Side-chain changes in a nanobody directed at a STAS domain

The target is a STAS domain-containing protein from Ignavibacteria, and the sequence used may represent only one domain of it. The binding site is mostly helical and offers both nonpolar and acidic side chains. All structures and outcomes here are computed, and none has been tested by experiment.

Target sequence: MSEDFTIISELNNNILVLKTNGYINNTGGEKIAQEFSKHQDSVKKVVIDLEKSNVVNSIGISYLLEIVESLNESGGKLFFTNLDPTIEKTFQIMGIFQFAEKTDSIDSVVG

Starting nanobody: DVQLVESGGGLVQPGGSLRLSCAASESDDDLLIVAWYRQGPGEQRELVAVIFRSGTKLYADSVKGRFTISRDNAKNMVYLLMSNLRPEDTAVYYCNRLALGPWGQGTQVTVSS

Structure prediction before any mutation:
């Protein structure tokens, strides 16, 4: 398979949980954005579970930041959980956590 | 390893305006995603604004409504127009491809009465 990115989406108490698997590049980022777009009018909180996504590039991250902007315009918030330490440091350096939150678990957001 | 070069900083009174410029050495893919960062004395660099290939823009809450990021593809330039400047905006300003490229020297903005 030349492309191995997969995504599992779940709605929990009107919170969208996206569990990604694979490289968050142009293709992965686009698939995340497509999945978000199916729900963006009905949810204000989105959790992206990165347990199985340990590599990102700038184009993939740009899709995540556009989701952040969309949520912020609607009064919502993007959360990340299960970040690989390298990804977490990269997001910190890029300034992503100025606009989105880390969370310890999906349950911390879903409640 | 393409470095972006910042310019346009200076000393300005509170309420004033400045336009910062970010130049790339090559015209093609260098300006697809560009962010402005700033670093005040003794502080970490923080993201100020981003412009994406799509034209979508993202701003830190502290600068929304006062700063405008823009791109001129013909000149291969990205700009940060800063209006209603406050002393808290005093920092060295840098442009970068989301902190993934080499940092330039930055350009100093000082807002003081």
């Amino acid at each position: 398979m030349s492309e191995d990115f997969t995504i599992i989406s779940e709605l929990n108490n009107n919170i969208l949980v996206l569990k990604t698997n694979g490289y968050i590049n142009n293709t992965g980022g686009e698939k995340i954005a497509q999945e978000f777009s199916k729900h963006q009018d009905s949810v204000k909180k989105v959790v992206i579970d990165l347990e199985k996504s340990n590599v990102v590039n700038s184009i993939g991250i740009s899709y995540l930041l556009e989701i952040v902007e969309s949520l912020n315009e609607s009064g919502g918030k993007l959360f990340f959980t299960n970040l690989d330490p390298t990804i977490e440091k990269t997001f910190q350096i890029m300034g992503i956590f100025q606009f989105a939150e880390k969370t310890d678990s999906i349950d911390s957001v879903v409640g | 390893d393409v470095q972006l070069v910042e310019s346009g900083g200076g000393l300005v009174q509170p309420g004033g305006s400045l336009r910062l410029s970010c130049a790339a050495s090559e015209s093609d893919d260098d300006l697809l995603i560009v962010a402005w960062y700033r670093q005040g004395p003794g502080e970490q660099r923080e993201l100020v604004a981003v412009i994406f290939r799509s034209g979508t823009k993202l701003y830190a809450d502290s600068v929304k409504g006062r700063f405008t990021i823009s791109r001129d593809n013909a000149k291969n330039m990205v700009y940060l127009l800063m209006s209603n400047l406050r002393p808290e905006d005093t920092a060295v300003y840098y442009c970068n491809r989301l902190a993934l490229g080499p940092w330039g020297q930055g350009t100093q903005v000082t807002v003081s009465s």

Residues are numbered sequentially along each chain, without antibody numbering. At the outset, the binder's CDR1 touches target S62 through I33. In CDR2, F52, S54, T56 and L58 cover target S62, L65, E66, E69 and F99, with S54 hydrogen-bonded to E66. In CDR3, A99 and L100 lie against target S58, I93 and M94. Framework Y37 hydrogen-bonds to the backbone of target M94, and the backbone of framework L47 to target Q98. Each mutant is built on, and compared with, the best design so far, called the baseline.

1. Under L58I+Y59G, predicted affinity moves downward. Isoleucine at CDR2 position 58 still meets target E69 and F99 but loses L65, while position 59 remains marginal. The hydrogen bonds from binder L47 and S54 also disappear, suggesting that branching at 58 or flexibility at 59 unsettles the neighbouring residues.

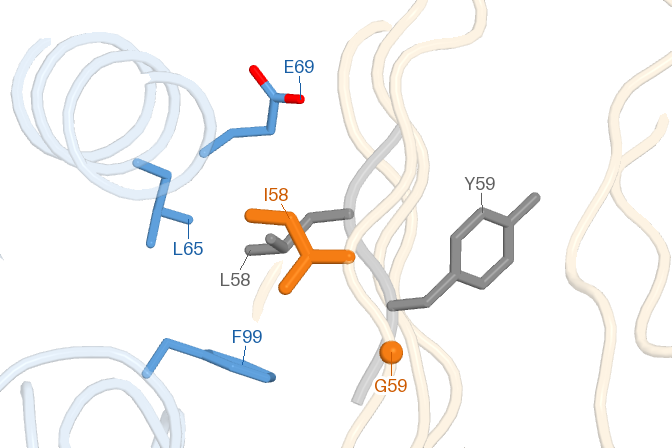
L58I+Y59G near target L65, E69 and F99, with old side chains in gray, new ones in orange and target residues in blue. Throughout, dashed lines are the polar contacts of just the one model drawn; the discussion ignores those that don't recur across predictions.

2. The V34L+T56K mutant is probably a better binder. In CDR2, threonine merely rested against target E66, whereas the longer, positive lysine forms a salt bridge with target E69. CDR1 position 34 has no steady contact either way, so charge pairing is the likelier explanation, though it is not isolated. This mutant becomes the baseline.

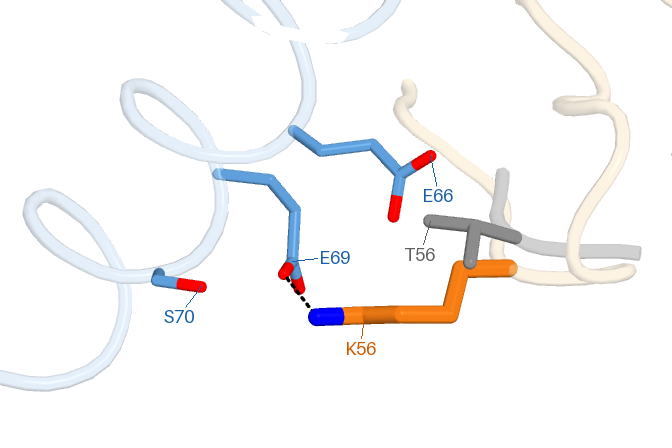
T56K beside target E66, E69 and S70.

3. With L58G+Y59W in place, the binder is predicted to fall far below the baseline. Glycine gives up leucine's packing on target F99 and scarcely reaches E69, and tryptophan only brushes F99. Binder K56 also loses its salt bridge, perhaps because it depends on the packing nearby.

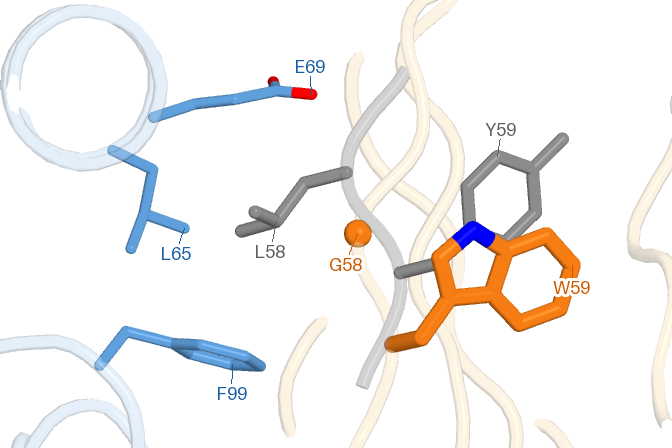
L58G+Y59W with target L65, E69 and F99.

4. The expected effect of F52Y+L100Y on affinity is strongly detrimental. Tyrosine at CDR2 position 52 hydrogen-bonds to the backbone of target E66 and touches S62 but leaves L65, and binder S54 loses its hydrogen bond. Tyrosine at CDR3 position 100 keeps target S58 and M94 and adds N57. The new contacts apparently fail to make up for those lost.

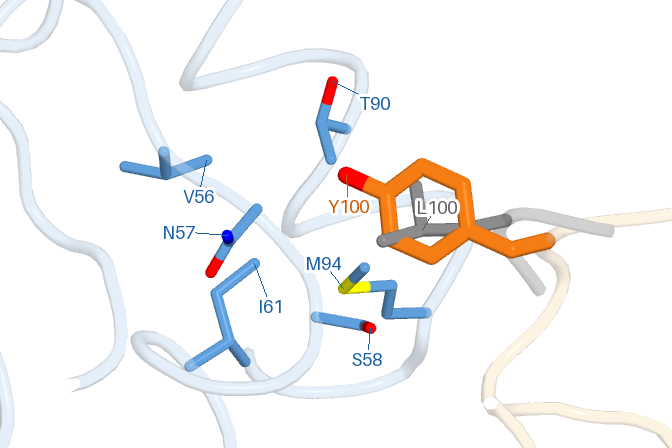
L100Y among target N57, S58, I61, T90 and M94.

5. Under L58F+L100I, computed affinity drops sharply. The ring at 58 extends to target V68 and N72, and isoleucine keeps the partners of binder L100. Binder L47 now packs against target Q98 but loses its backbone hydrogen bond to it. The ring may be shifting the framework, although the contacts hardly explain so large a drop.

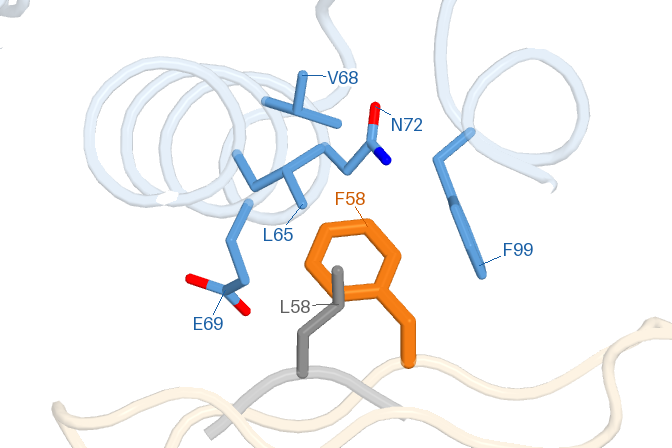
L58F with target L65, V68, E69, N72 and F99.

6. The R53V+K56E+L58W mutant is probably a far worse binder. It cannot be placed reliably on the target, so its contacts are unknown. Binder R53 was peripheral, but glutamate at 56 would face the acidic target E69, and tryptophan may crowd the space that leucine filled.

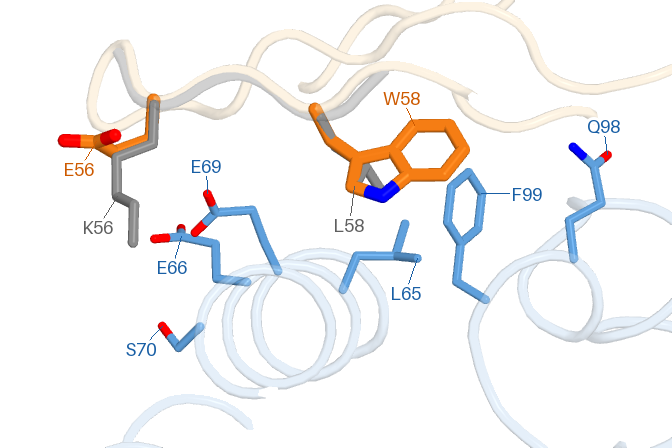
K56E+L58W laid onto the earlier design's pose, near target L65, E66, E69 and F99.

7. With R53Y+S54N+Y59N in place, the binder is expected to underperform the baseline. Neither new residue at 53 or 54 holds a steady contact, and position 59 still only grazes target F99. Other CDR2 residues gain packing on target V68 and E69, which seems not to replace serine's hydrogen bond to target E66.

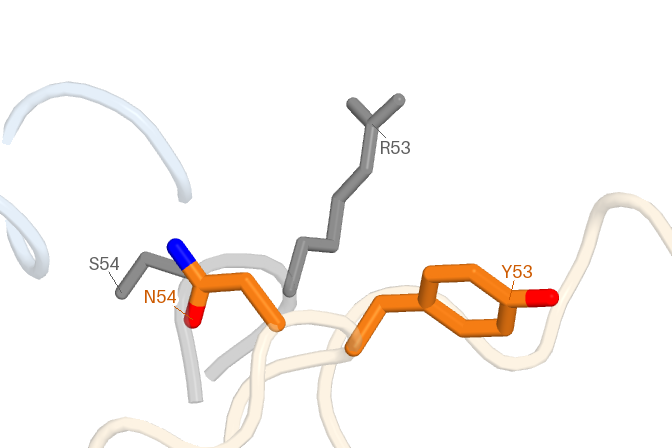
R53Y+S54N with the old binder laid onto the new pose, and no target residue close enough to be drawn.

8. The modelled effect of S54D+L58E+A99Y on affinity is severely detrimental. No dependable binding geometry emerges. Carboxylates replace the serine bonded to target E66 and the leucine lying on target E69 and F99, so repulsion is plausible. Tyrosine may also be too large where alanine met target I93.

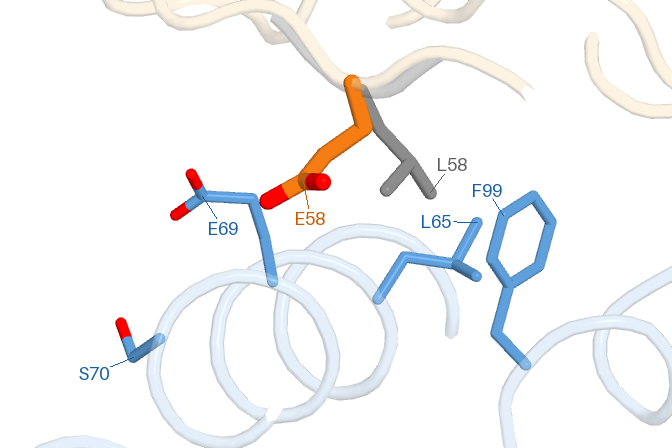
L58E laid onto the earlier design's pose, beside target L65, E69 and F99.

9. Under A99G+L100Y, predicted affinity barely moves. These CDR3 changes give up contact with target I93 and M94, respectively, although tyrosine keeps S58 and binder L58 picks up target L65. Tolerance of L100Y here hints that F52Y was the costlier change in mutant 4, but neither is tested alone. The baseline is kept.

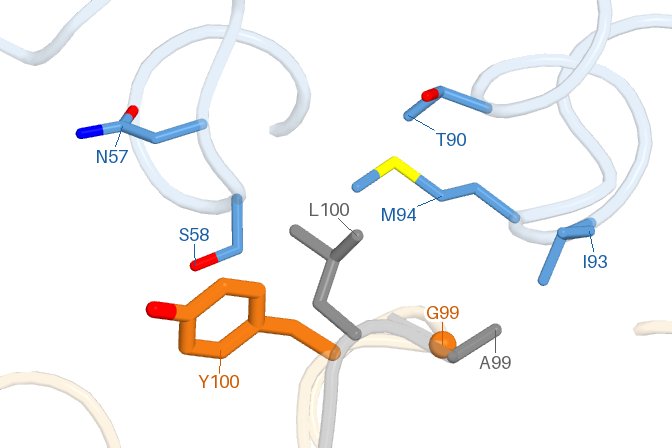
A99G+L100Y near target S58, T90, I93 and M94.

10. The K56H+L58H+L98Y mutant is probably a much poorer binder. Its position on the target is uncertain. The mostly uncharged histidine would be a poor substitute for lysine's salt bridge at 56, and is more polar than leucine at 58. In CDR3, tyrosine brings a hydroxyl to where leucine packed on target S62, L65 and M94. Any of these could contribute.

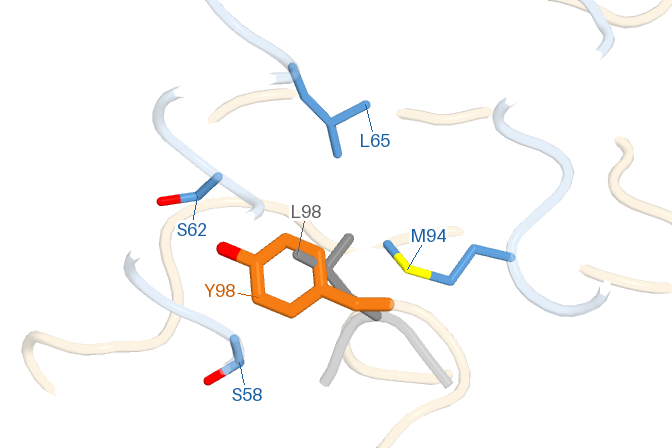
L98Y with target S58, S62, L65 and M94.

11. With I33Y+K56R in place, the binder is predicted to roughly match the baseline. The CDR1 tyrosine keeps target I59 and S62 and adds a hydrogen bond to S58. Arginine bridges to both target E66 and E69, where lysine reached only E69. The richer contacts bring no clear gain, possibly because polar groups must shed water to make them, and neither change is retained.

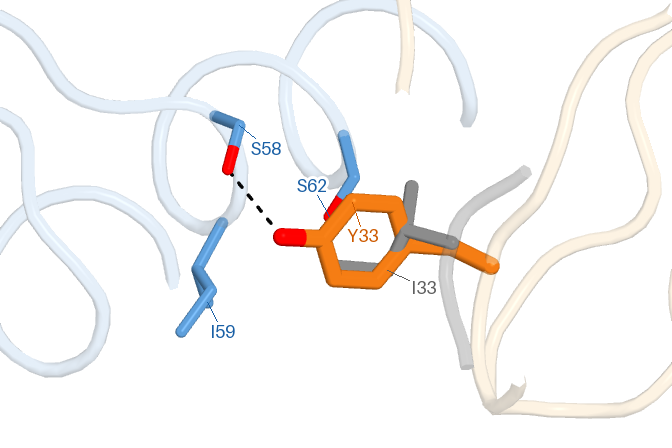
I33Y against target S58, I59 and S62.

12. The expected effect of Y59D+L98F on affinity is detrimental. Phenylalanine keeps target L65 and M94 but loses S62, and aspartate remains at the fringe of target F99. Binder S54 loses its bond to target E66, despite added packing elsewhere. An extra negative charge near an acidic surface may be responsible, but the two changes cannot be separated.

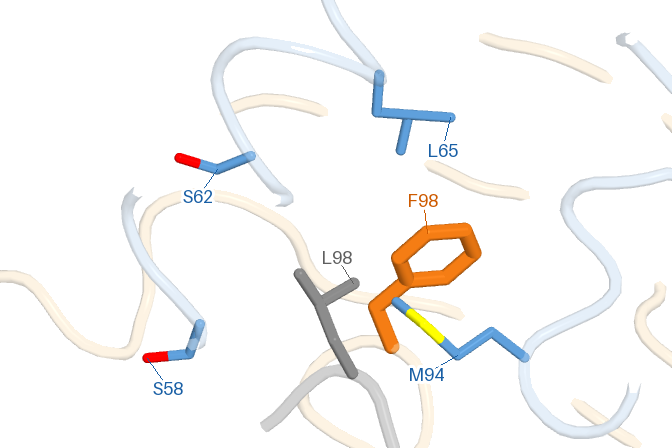
L98F beside target S58, S62, L65 and M94.

13. Under D28I+F52L+A99G, computed affinity moves upward. Leucine at 52 keeps the ring's contacts with target L65 and E66, while positions 28 and 99 now make no steady contact. Binder L98 leaves target L65, but CDR1 gains packing, with L32 on target I59 and S62 and I33 on target I61. A smaller residue at 52 may let CDR1 settle closer, and removing an aspartate may ease repulsion. All three changes enter the baseline.

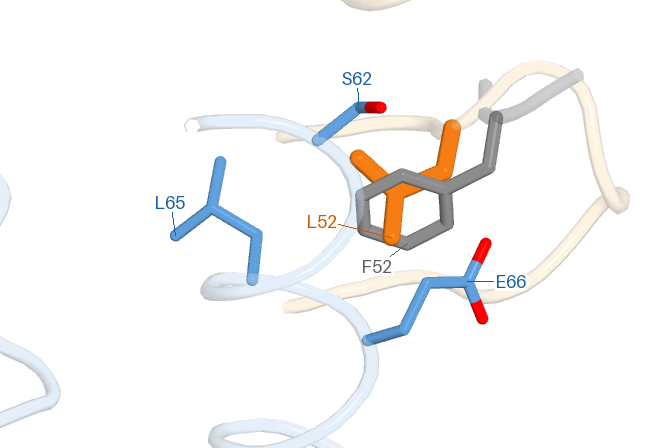
F52L with target S62, L65 and E66.

14. K56N+Y59F is probably a neutral pair of changes. Lysine, which in this baseline bridges to both target E66 and E69, gives way to an asparagine that hydrogen-bonds to E66 and packs on E69. Position 59 stays marginal. A neutral donor thus seems able to stand in for the charge, though the baseline is unchanged.

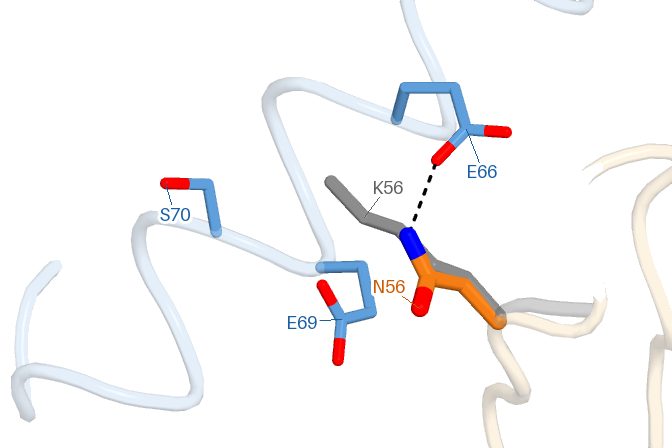
K56N beside target E66, E69 and S70.

15. With L32H+L52P+K57F in place, the binder is modelled to trail the baseline. Histidine loses target I59 and S62, proline loses target L65 and scarcely meets E66, and position 57 remains peripheral. Binder I33 trades target I61 and L65 for S58, and binder K56 trades its bridge to target E66 for one to E73. Thinner nonpolar packing is a likely cause.

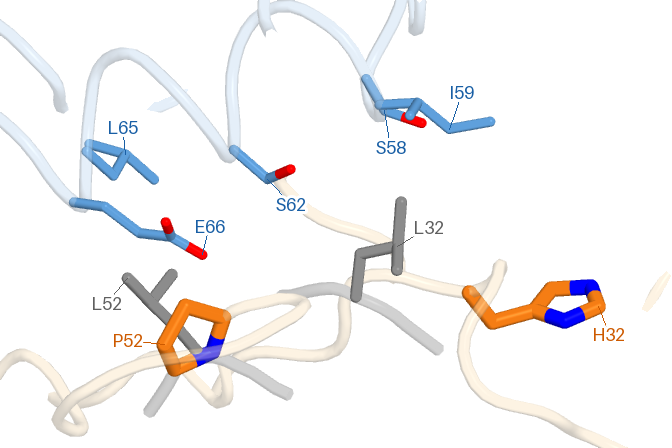
L32H+L52P near target I59, S62, L65 and E66.

16. The predicted effect of L52R+S54T on affinity is heavily detrimental. Arginine bonds to the backbone of target S62 and bridges to E69 but abandons L65, while binder K56 loses its own bridge to E69. Threonine fails to keep serine's hydrogen bond. The new charge appears to displace an existing pairing at the expense of nonpolar contact.

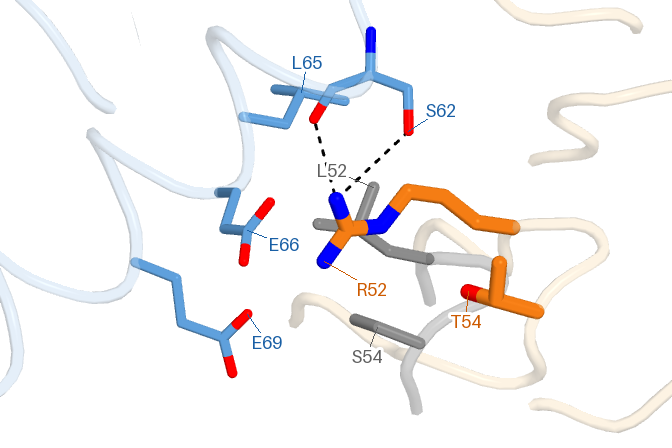
L52R+S54T with target S62, L65, E66 and E69.

17. Under L52I+L58F, expected affinity falls steeply. Isoleucine keeps target E66 but loses L65, and phenylalanine meets the same target V68, E69 and F99 as leucine did. The contacts change little for so large an effect, so side-chain shape may matter. L58F also accompanied a large loss in mutant 5.

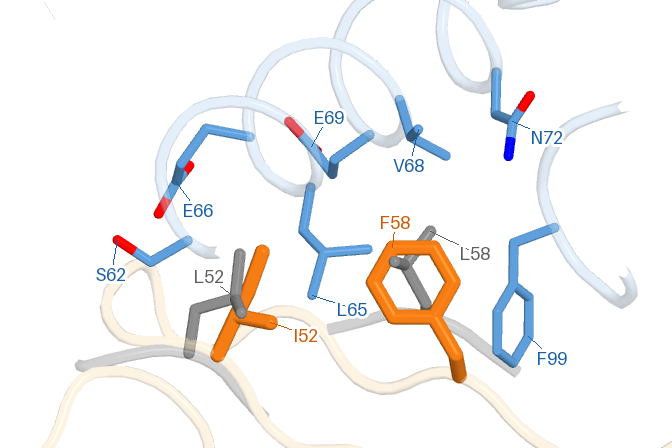
L52I+L58F among target L65, E66, V68, E69 and F99.

18. The L32A+L98F mutant is probably a stronger binder. Alanine keeps target I59 and releases S62. Leucine at 98 touched only target M94 in this baseline, whereas phenylalanine spans L65, M94 and I96, plausibly filling a nonpolar patch. Since L98F was also part of the unfavourable mutant 12, its value may depend on the accompanying changes. Both changes are kept.

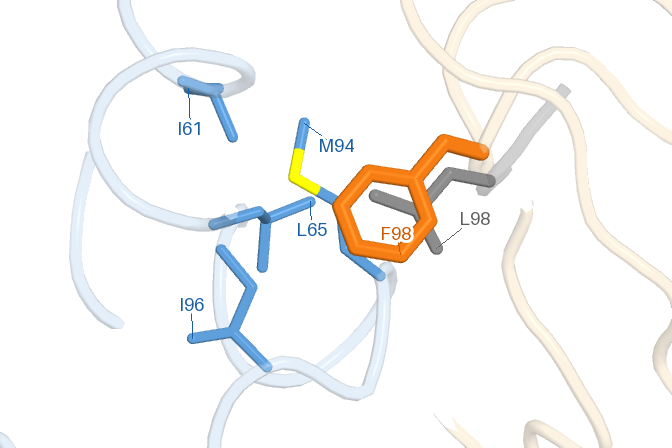
L98F with target I61, L65, M94 and I96.

Mutant 18 is the best design overall, combining D28I+L32A+V34L+F52L+T56K+L98F+A99G. It is predicted to bind far better than the starting nanobody, and its interface is modelled with confidence.

Final nanobody: DVQLVESGGGLVQPGGSLRLSCAASESIDDLAILAWYRQGPGEQRELVAVILRSGKKLYADSVKGRFTISRDNAKNMVYLLMSNLRPEDTAVYYCNRFGLGPWGQGTQVTVSS

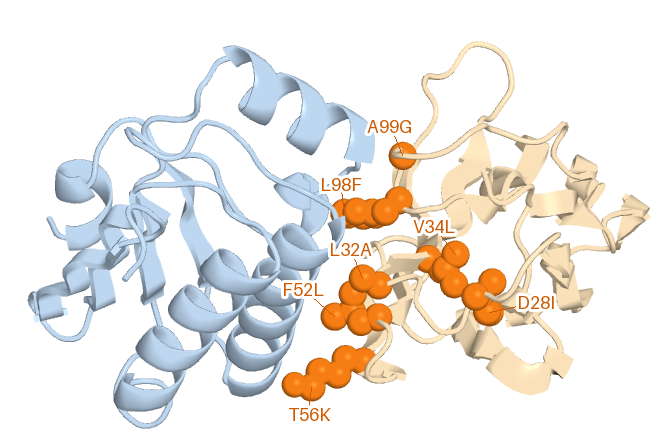
The final complex, with the target in pale blue, the binder in pale orange and side chains that differ from the start as orange spheres.

The predictions favour a binder that covers the target's nonpolar surface around L65, M94 and F99 with well-fitted hydrophobic side chains. In the final model, binder I33, L52, L58 and F98 converge on target L65. Binder Y37, F98 and L100 meet target M94, and binder L47, V50 and L58 meet target F99, with Y37 and L47 also making hydrogen bonds. Leucine is favoured at binder positions 52 and 58. Every mutant that replaces L58 fares worse, as does every one whose new residue at 52 loses target L65, although each carries other changes too.

At the acidic target residues E66 and E69, the predictions favour serine at binder position 54 and a hydrogen-bond donor at 56, where lysine, arginine and asparagine all appear acceptable. CDR3 seems to suit a nonpolar ring at 98 and needs no side chain at 99. The features to avoid are added negative charge in CDR2, tyrosine, proline, arginine or isoleucine at 52, aromatic bulk at 58, and new polar contacts gained at the cost of nonpolar packing.